Mutations in a minibinder against a Streptomyces glyoxalase-like protein

The target was a glyoxalase-like domain-containing protein from Streptomyces.

Target sequence: MTATTAPAARTSLRRFWGEAMDWTLHEVTDDQAVLRSAKGVGPYLEFLRTPGVKTVPDRVHIDLLPYPGDGQEAEVARLRALGATDLDLGQGDVPWRCLADPEGHEFCVLAPR

Starting binder: MWKLFLLPNDLRDPFDIERPSPDEAREAVKDTPGVRFERRGPDSFAFEIPNLDTGRTIIITVN

Modelled complex:
Amino acid sequence: MTATTAPAARTSLRRFWGEAMDWTLHEVTDDQAVLRSAKGVGPYLEFLRTPGVKTVPDRVHIDLLPYPGDGQEAEVARLRALGATDLDLGQGDVPWRCLADPEGHEFCVLAPR
Amino acid sequence: MWKLFLLPNDLRDPFDIERPSPDEAREAVKDTPGVRFERRGPDSFAFEIPNLDTGRTIIITVN
Repeated sequence: MTATTAPAARTSLRRFWGEAMDWTLHEVTDDQAVLRSAKGVGPYLEFLRTPGVKTVPDRVHIDLLPYPGDGQEAEVARLRALGATDLDLGQGDVPWRCLADPEGHEFCVLAPR
Repeated sequence: MWKLFLLPNDLRDPFDIERPSPDEAREAVKDTPGVRFERRGPDSFAFEIPNLDTGRTIIITVN
């Protein structure tokens, strides 16, 4: 029972982040998506569709820690399967991996704690 | 393009579209279990948000 995925599940930025962070799509419209943790804990993350193109880094930056039992490479592989791509921002030899979400927003996967 | 905004726990705050101040952000999560707040500068802060069931933690930084 999986012949077709919903548009939000296959290509949507909001589906990507919901699955990447294990957060729930709280509110979704054509121009807005609001996410909150599955347990309703903490702040909301809102994505708004705006005119224009990205010319500067986002002011909101997301770092993902691998699940305690997982390595960084496993986490990166999972995120790439969801649609993320590697980014080279000139960061050099650092312990984190810079990636882009499907719309080009930069985020990082940190080293395991 | 999509822009990211970090909203405190109250979506009806008059600043829902704009970024909260560090003081507003701290107040919004001060009673939220597990969420850690860190001020990073005059207009900058971060939340560390755990999933208390799975241990998956994210950090959201606002500059």

All structures, and all verdicts on whether a mutation strengthened, weakened or preserved binding, came from computation rather than measurement.

The first candidate had isoleucine in place of the binder's Pro8, and predicted binding was unchanged. Either residue at this loop position only grazed the target's Pro43, so the branched side chain had little surface to bury. The starting binder remained the template, the best design so far and the basis for the next candidate.

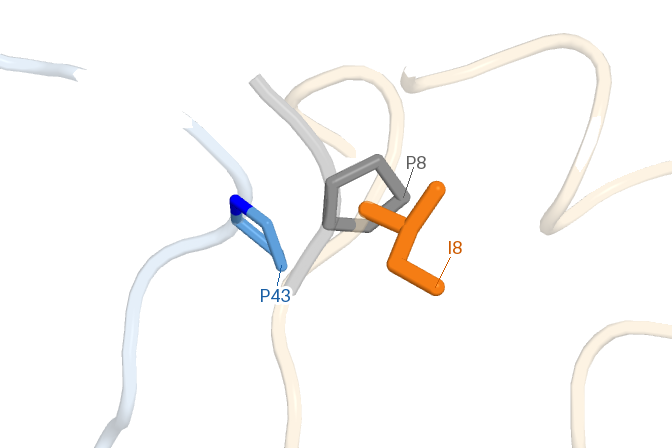
Isoleucine in place of Pro8 near the target's Pro43, with the old side chain gray, the new one orange and target residues blue. Only one of the repeated predictions is pictured each time, with dashes for its possible hydrogen bonds; the discussion ignores those that don't recur across predictions.

Phenylalanine in place of Thr54 was computed to be neutral and was not kept. This loop residue retained its hydrogen bond to the target's Tyr67, which came from the backbone, but the ring did not reproduce the threonine's packing against that tyrosine.

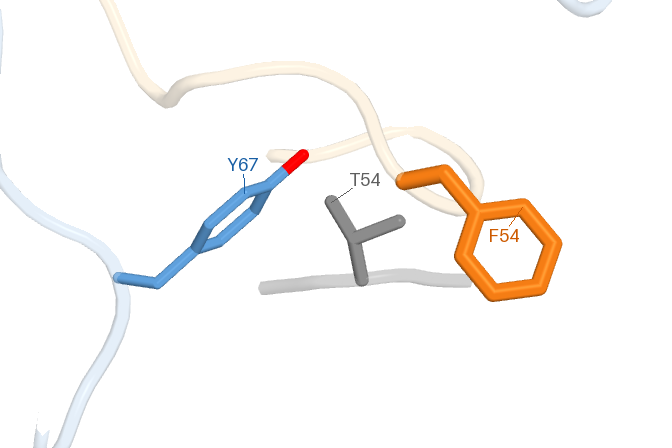
Phenylalanine in place of Thr54, beside the target's Tyr67.

With valine in place of Asp53, the modelled interaction held steady, and the template stood. A salt bridge to the target's Lys39 was lost, while the valine lay against both that lysine and the adjacent Ala38. New polar contacts elsewhere may have offset the loss.

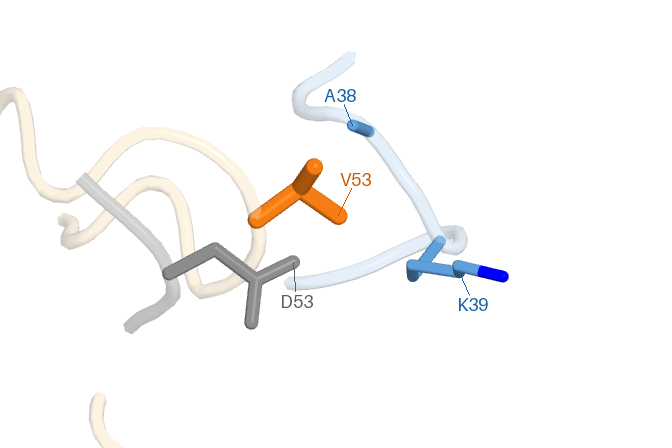
Valine in place of Asp53, with the target's Ala38 and Lys39.

The next candidate combined arginine in place of Leu7, valine in place of Thr32 and phenylalanine in place of Ile49, and predicted binding was improved. In the binder's first strand, Arg7 preserved the backbone hydrogen bond and packing with the target's Tyr44 and added a salt bridge to its Glu46, a carboxylate that leucine had merely rested against. Val32 touched the target's Val41, as threonine had. Phe49 stayed on the target's Trp23 but exchanged Pro43 for Ser37 as its other partner. The charge pair was a plausible source of the gain, though no mutation could be credited alone. This candidate became the template.

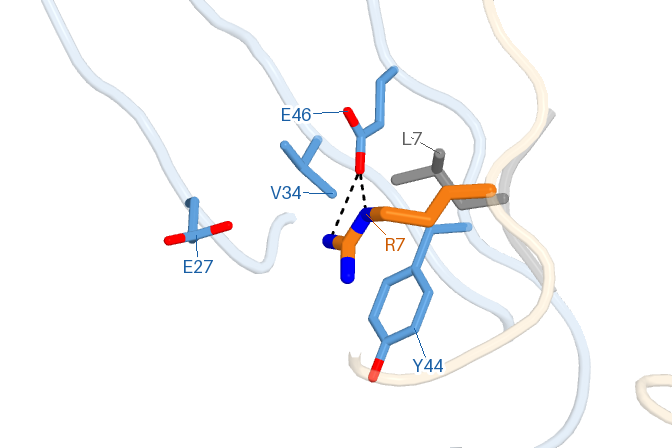
Arginine in place of Leu7, among the target's Glu27, Val34, Tyr44 and Glu46.

Arginine in place of Lys3 left predicted binding unchanged and was not adopted. Both residues paired through the backbone with the target's Leu48 and leaned on its Thr50. Arginine added a salt bridge to the target's Asp58, but polar contacts lapsed elsewhere, including a bridge from the binder's Glu18 to the target's Arg59.

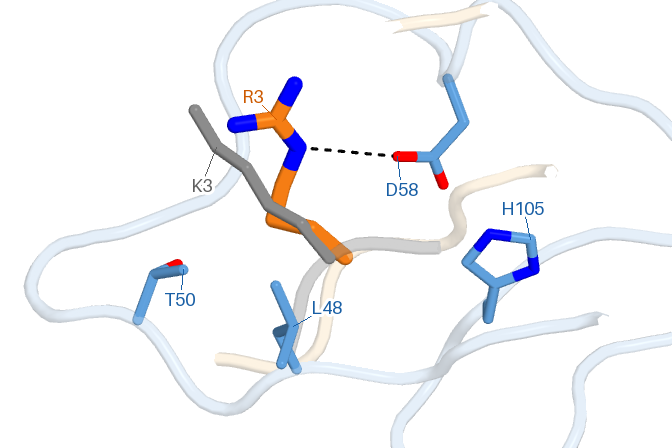
Arginine in place of Lys3, with the target's Leu48, Thr50 and Asp58.

Methionine in place of Asn9 was computed to be unfavorable and was discarded. Both side chains only brushed the target's Tyr44. The binder's Glu18 again lost its bridge, but that had just happened without penalty, so the contacts did not explain the result.

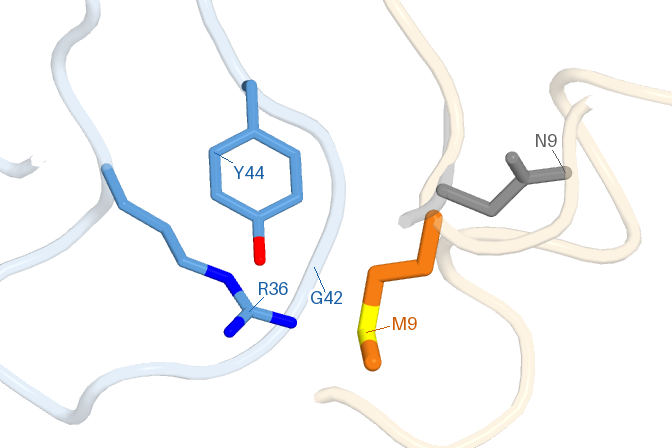
Methionine in place of Asn9, near the target's Arg36, Gly42 and Tyr44.

Aspartate in place of Arg19 made no appreciable difference to predicted binding, and the template was retained. The mutation removed a positive charge from beside the target's Arg59, but the short aspartate scarcely reached that residue and formed no salt bridge with it.

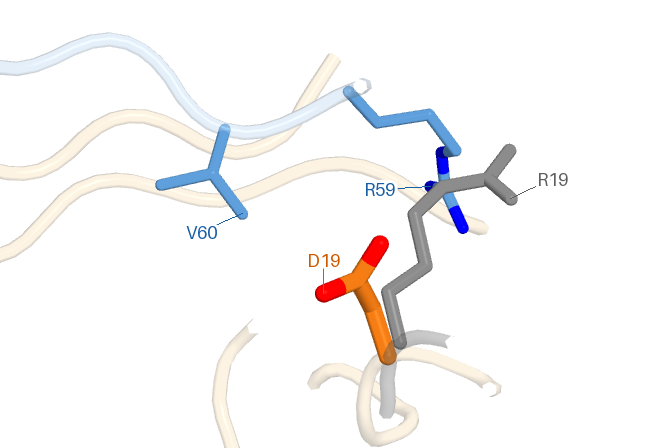
Aspartate in place of Arg19, near the target's Arg59 and Val60.

Tyrosine in place of Phe15, arginine in place of Glu18 and glutamine in place of Glu48 were together computed to be neutral, and none was kept. The ring at position 15 moved from the target's Leu48 to its Gln32. Salt bridges from the two glutamates to the target's Arg59 and Arg113 disappeared, which suggested that neither was essential.

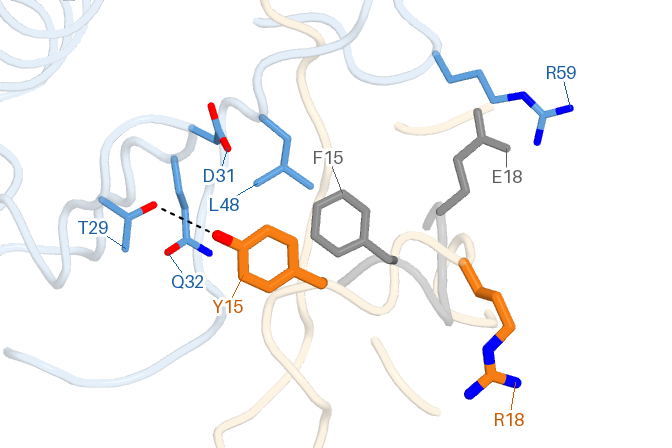
Tyrosine in place of Phe15 and arginine in place of Glu18, with the target's Gln32, Leu48 and Arg59.

Predicted binding was unchanged by glutamate in place of Asp53. The longer acid made the same salt bridge to the target's Lys39, and the template kept its aspartate.

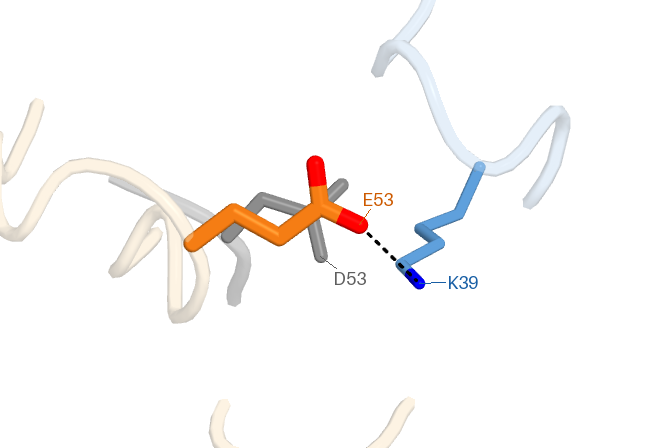
Glutamate in place of Asp53, beside the target's Lys39.

With tyrosine in place of Arg7, the modelled interaction got weaker. Tyrosine maintained the backbone pairing with the target's Tyr44 and packed against its Glu46, but offered that carboxylate a neutral hydrogen bond instead of a salt bridge. The binder's Met1 and Trp2 also lost contacts. A positive charge appeared to suit this site, and arginine stayed.

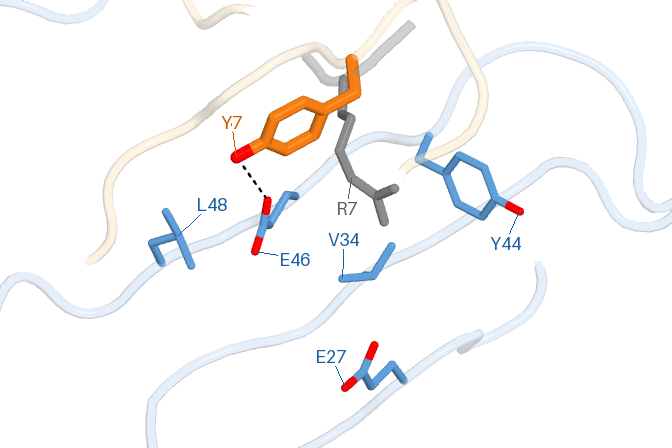
Tyrosine in place of Arg7, among the target's Val34, Tyr44 and Glu46.

Isoleucine in place of Asn51 reduced predicted binding and was dropped. The asparagine, in the third strand, had no lasting contact with the target, whereas isoleucine reached the target's Tyr67 and Pro68. Meanwhile the binder's Arg56 lost its packing on that tyrosine, so the new contact may have come at the expense of an existing one.

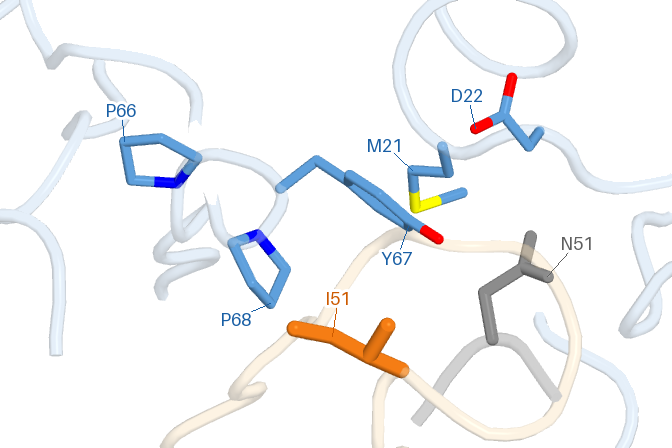
Isoleucine in place of Asn51, near the target's Asp22, Tyr67 and Pro68.

A candidate with lysine in place of Arg19, leucine in place of Phe47 and leucine in place of Arg56 was computed to bind about as well as the template, which it did not replace. Lys19 hardly met the target's Arg59, and Leu47 drew away from its Pro43. Leu56 gave up salt bridges to the target's Asp22 and Glu75, but packed against its Leu64 and ended a like-charge encounter with its Arg78. With a new backbone hydrogen bond from the binder's Gly55 to the target's Tyr67, gains and losses may have cancelled.

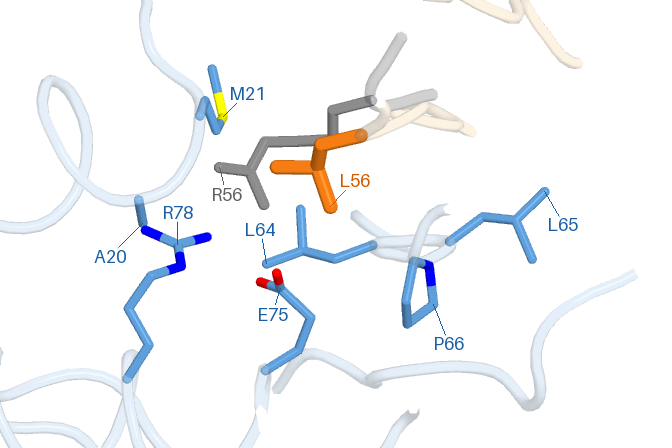
Leucine in place of Arg56, among the target's Met21, Leu64, Glu75 and Arg78.

Methionine in place of Lys3, threonine in place of Val29 and tyrosine in place of Asn51 left the modelled interaction as it was, and were not carried forward. Met3 still met the target's Leu48 and Thr50, and Thr29, in the binder's helix, still touched the target's Pro43. Tyr51 lay against the target's Tyr67 and Pro68, as isoleucine had, but without dislodging the binder's Arg56. That difference, or the accompanying mutations, might explain why it was tolerated.

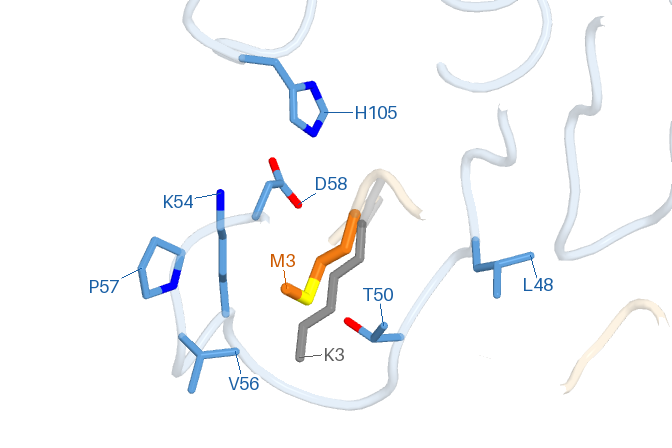
Methionine in place of Lys3, with the target's Leu48, Thr50 and Asp58.

Histidine in place of Met1, glutamate in place of Lys3 and tyrosine in place of Val32 left predicted binding unchanged, and the template with it. His1 added hydrogen bonding to the target's Thr50, and Tyr32 reached the target's Ser37 as well as Val41. Glu3 preserved the backbone pairing with the target's Leu48 despite the reversed charge, suggesting that the main chain mattered most there.

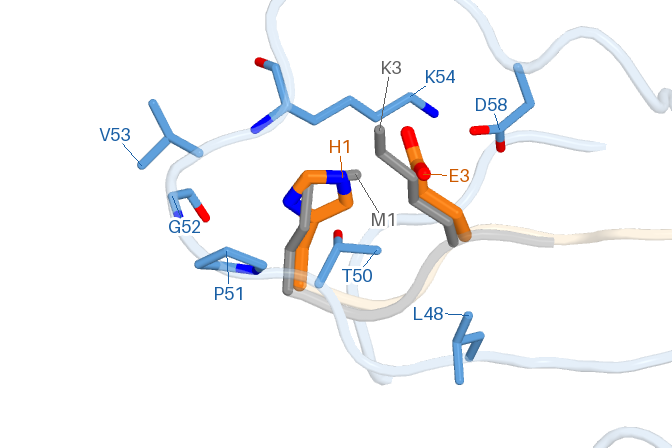
Histidine in place of Met1 and glutamate in place of Lys3, along the target's Leu48, Thr50, Gly52 and Lys54.

Leucine in place of Phe47, now tried alone, was computed to be neutral and was not retained. The smaller side chain lost most of its contact with the target's Pro43, so the ring's packing there apparently contributed little.

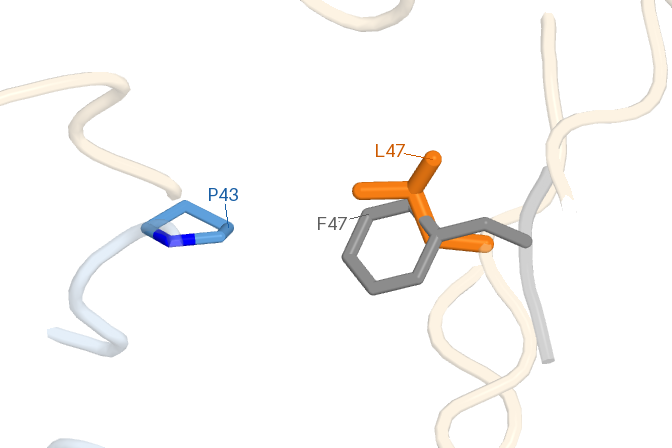
Leucine in place of Phe47, beside the target's Pro43.

With isoleucine in place of Phe49, the modelled interaction got stronger. This return to the starting residue kept the third strand on the target's Trp23 and restored contact with its Pro43 instead of Ser37. The binder's Phe15 also gained contacts with the target's Gln32 and Glu46. The compact, branched side chain probably fitted better, and the earlier triple mutation had evidently gained through Arg7, Val32 or both, in spite of phenylalanine. This candidate became the template.

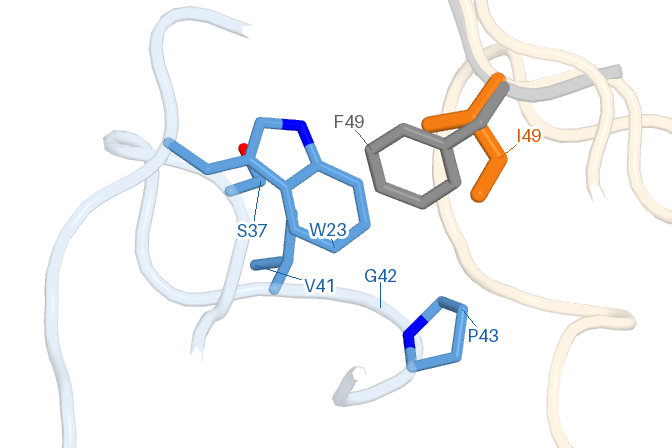
Isoleucine in place of Phe49, among the target's Trp23, Ser37 and Pro43.

Valine in place of Thr57 was computed to be favorable and joined the template. Both residues, in the fourth strand, paired through the backbone with the target's Leu65 and packed against it. Exchanging a hydroxyl for a methyl preserved the branched shape that strands favor and presumably made a better match for leucine. The same target residue also gained a backbone hydrogen bond with the side chain of the binder's Arg56, and packing from the binder's Ile59.

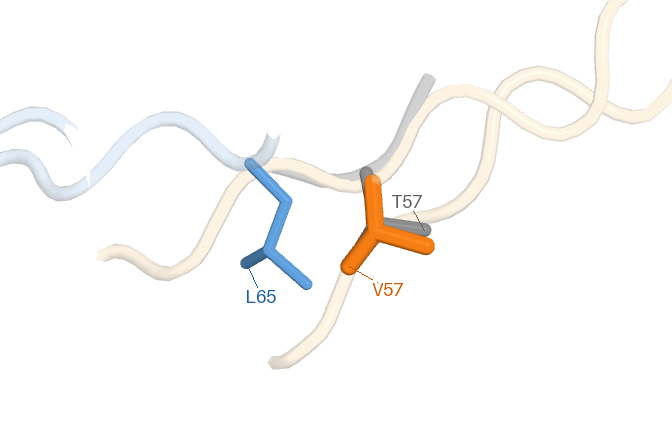
Valine in place of Thr57, beside the target's Leu65.

Serine in place of Gly55 greatly reduced predicted binding and was rejected. Glycine had only skimmed the target's Pro68, while serine sat against it. Elsewhere the binder's Asp10 and Phe15 lost contacts with the target's Tyr44 and Gln32, respectively. This position in the fourth strand may have needed glycine's small size or backbone freedom, although the contacts alone did not account for so large a loss.

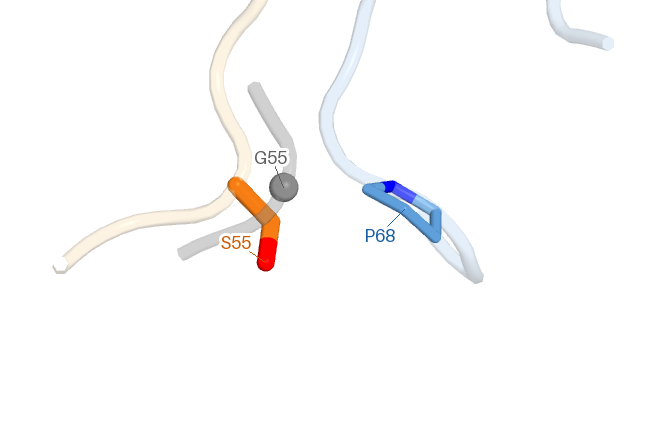
Serine in place of Gly55, beside the target's Pro68.

With lysine in place of Leu4, tyrosine in place of Ile59 and lysine in place of Ile60, the modelled interaction got far weaker, and the template stood. The binder could no longer be placed reliably, so its new contacts were unknown. Leu4 had nestled among the target's Leu45, Phe47, Val60 and Ile62. Ile59 had paired with the backbone of the target's Asp63, and Ile60 had lightly touched a mostly nonpolar patch. Forcing charges into such surroundings was a likely cause, but the three mutations could not be separated.

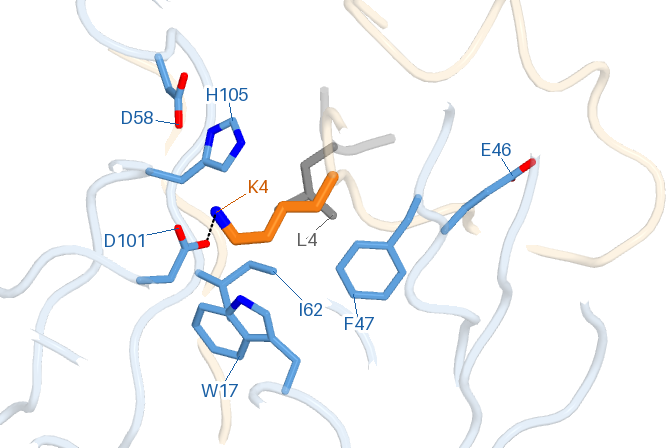
Lysine in place of Leu4, with the target's Phe47, Ile62 and His105.

The best design overall carried arginine in place of Leu7, valine in place of Thr32 and valine in place of Thr57. Its predicted binding was greatly improved over the start, and its interface was modelled with confidence.

Final binder: MWKLFLRPNDLRDPFDIERPSPDEAREAVKDVPGVRFERRGPDSFAFEIPNLDTGRVIIITVN

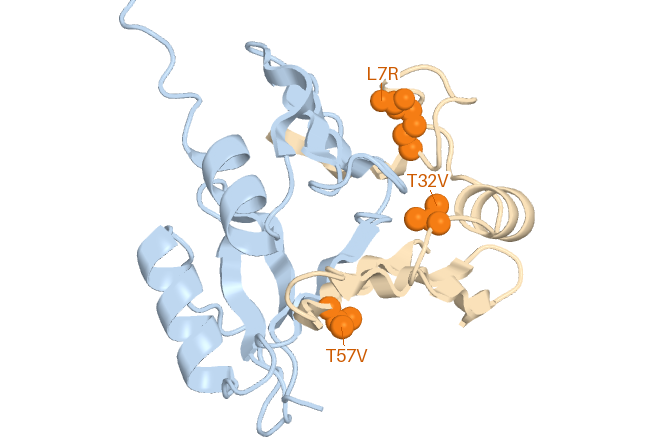
The final complex, with the target pale blue, the binder pale orange and the side chains that differ from the start as orange spheres.

The predictions favored a binder that paired with two stretches of target backbone: binder residues 1, 3, 5 and 7 with the target's Thr50, Leu48, Glu46 and Tyr44, and binder residues 57, 59, 61 and 63 with its Leu65, Asp63, His61 and Arg59. Nonpolar side chains filled out this frame, with the binder's Trp2 in a broad pocket, Leu4 in a hydrophobic cluster and Ile58 against the target's Met21, Trp23 and Leu64, though none of these was varied alone.

The preferred side chains were a positively charged arginine at position 7 facing the target's Glu46, isoleucine at 49 against its Trp23 and Pro43, and valine at 57 against its Leu65. Altering charges at binder positions 3, 18, 19, 48 and 53 brought no predicted benefit. The predictions also favored keeping the binder's Gly55 and Asn9, and avoiding tyrosine at 7, phenylalanine at 49, isoleucine at 51 and, less certainly, lysine at 4 and 60.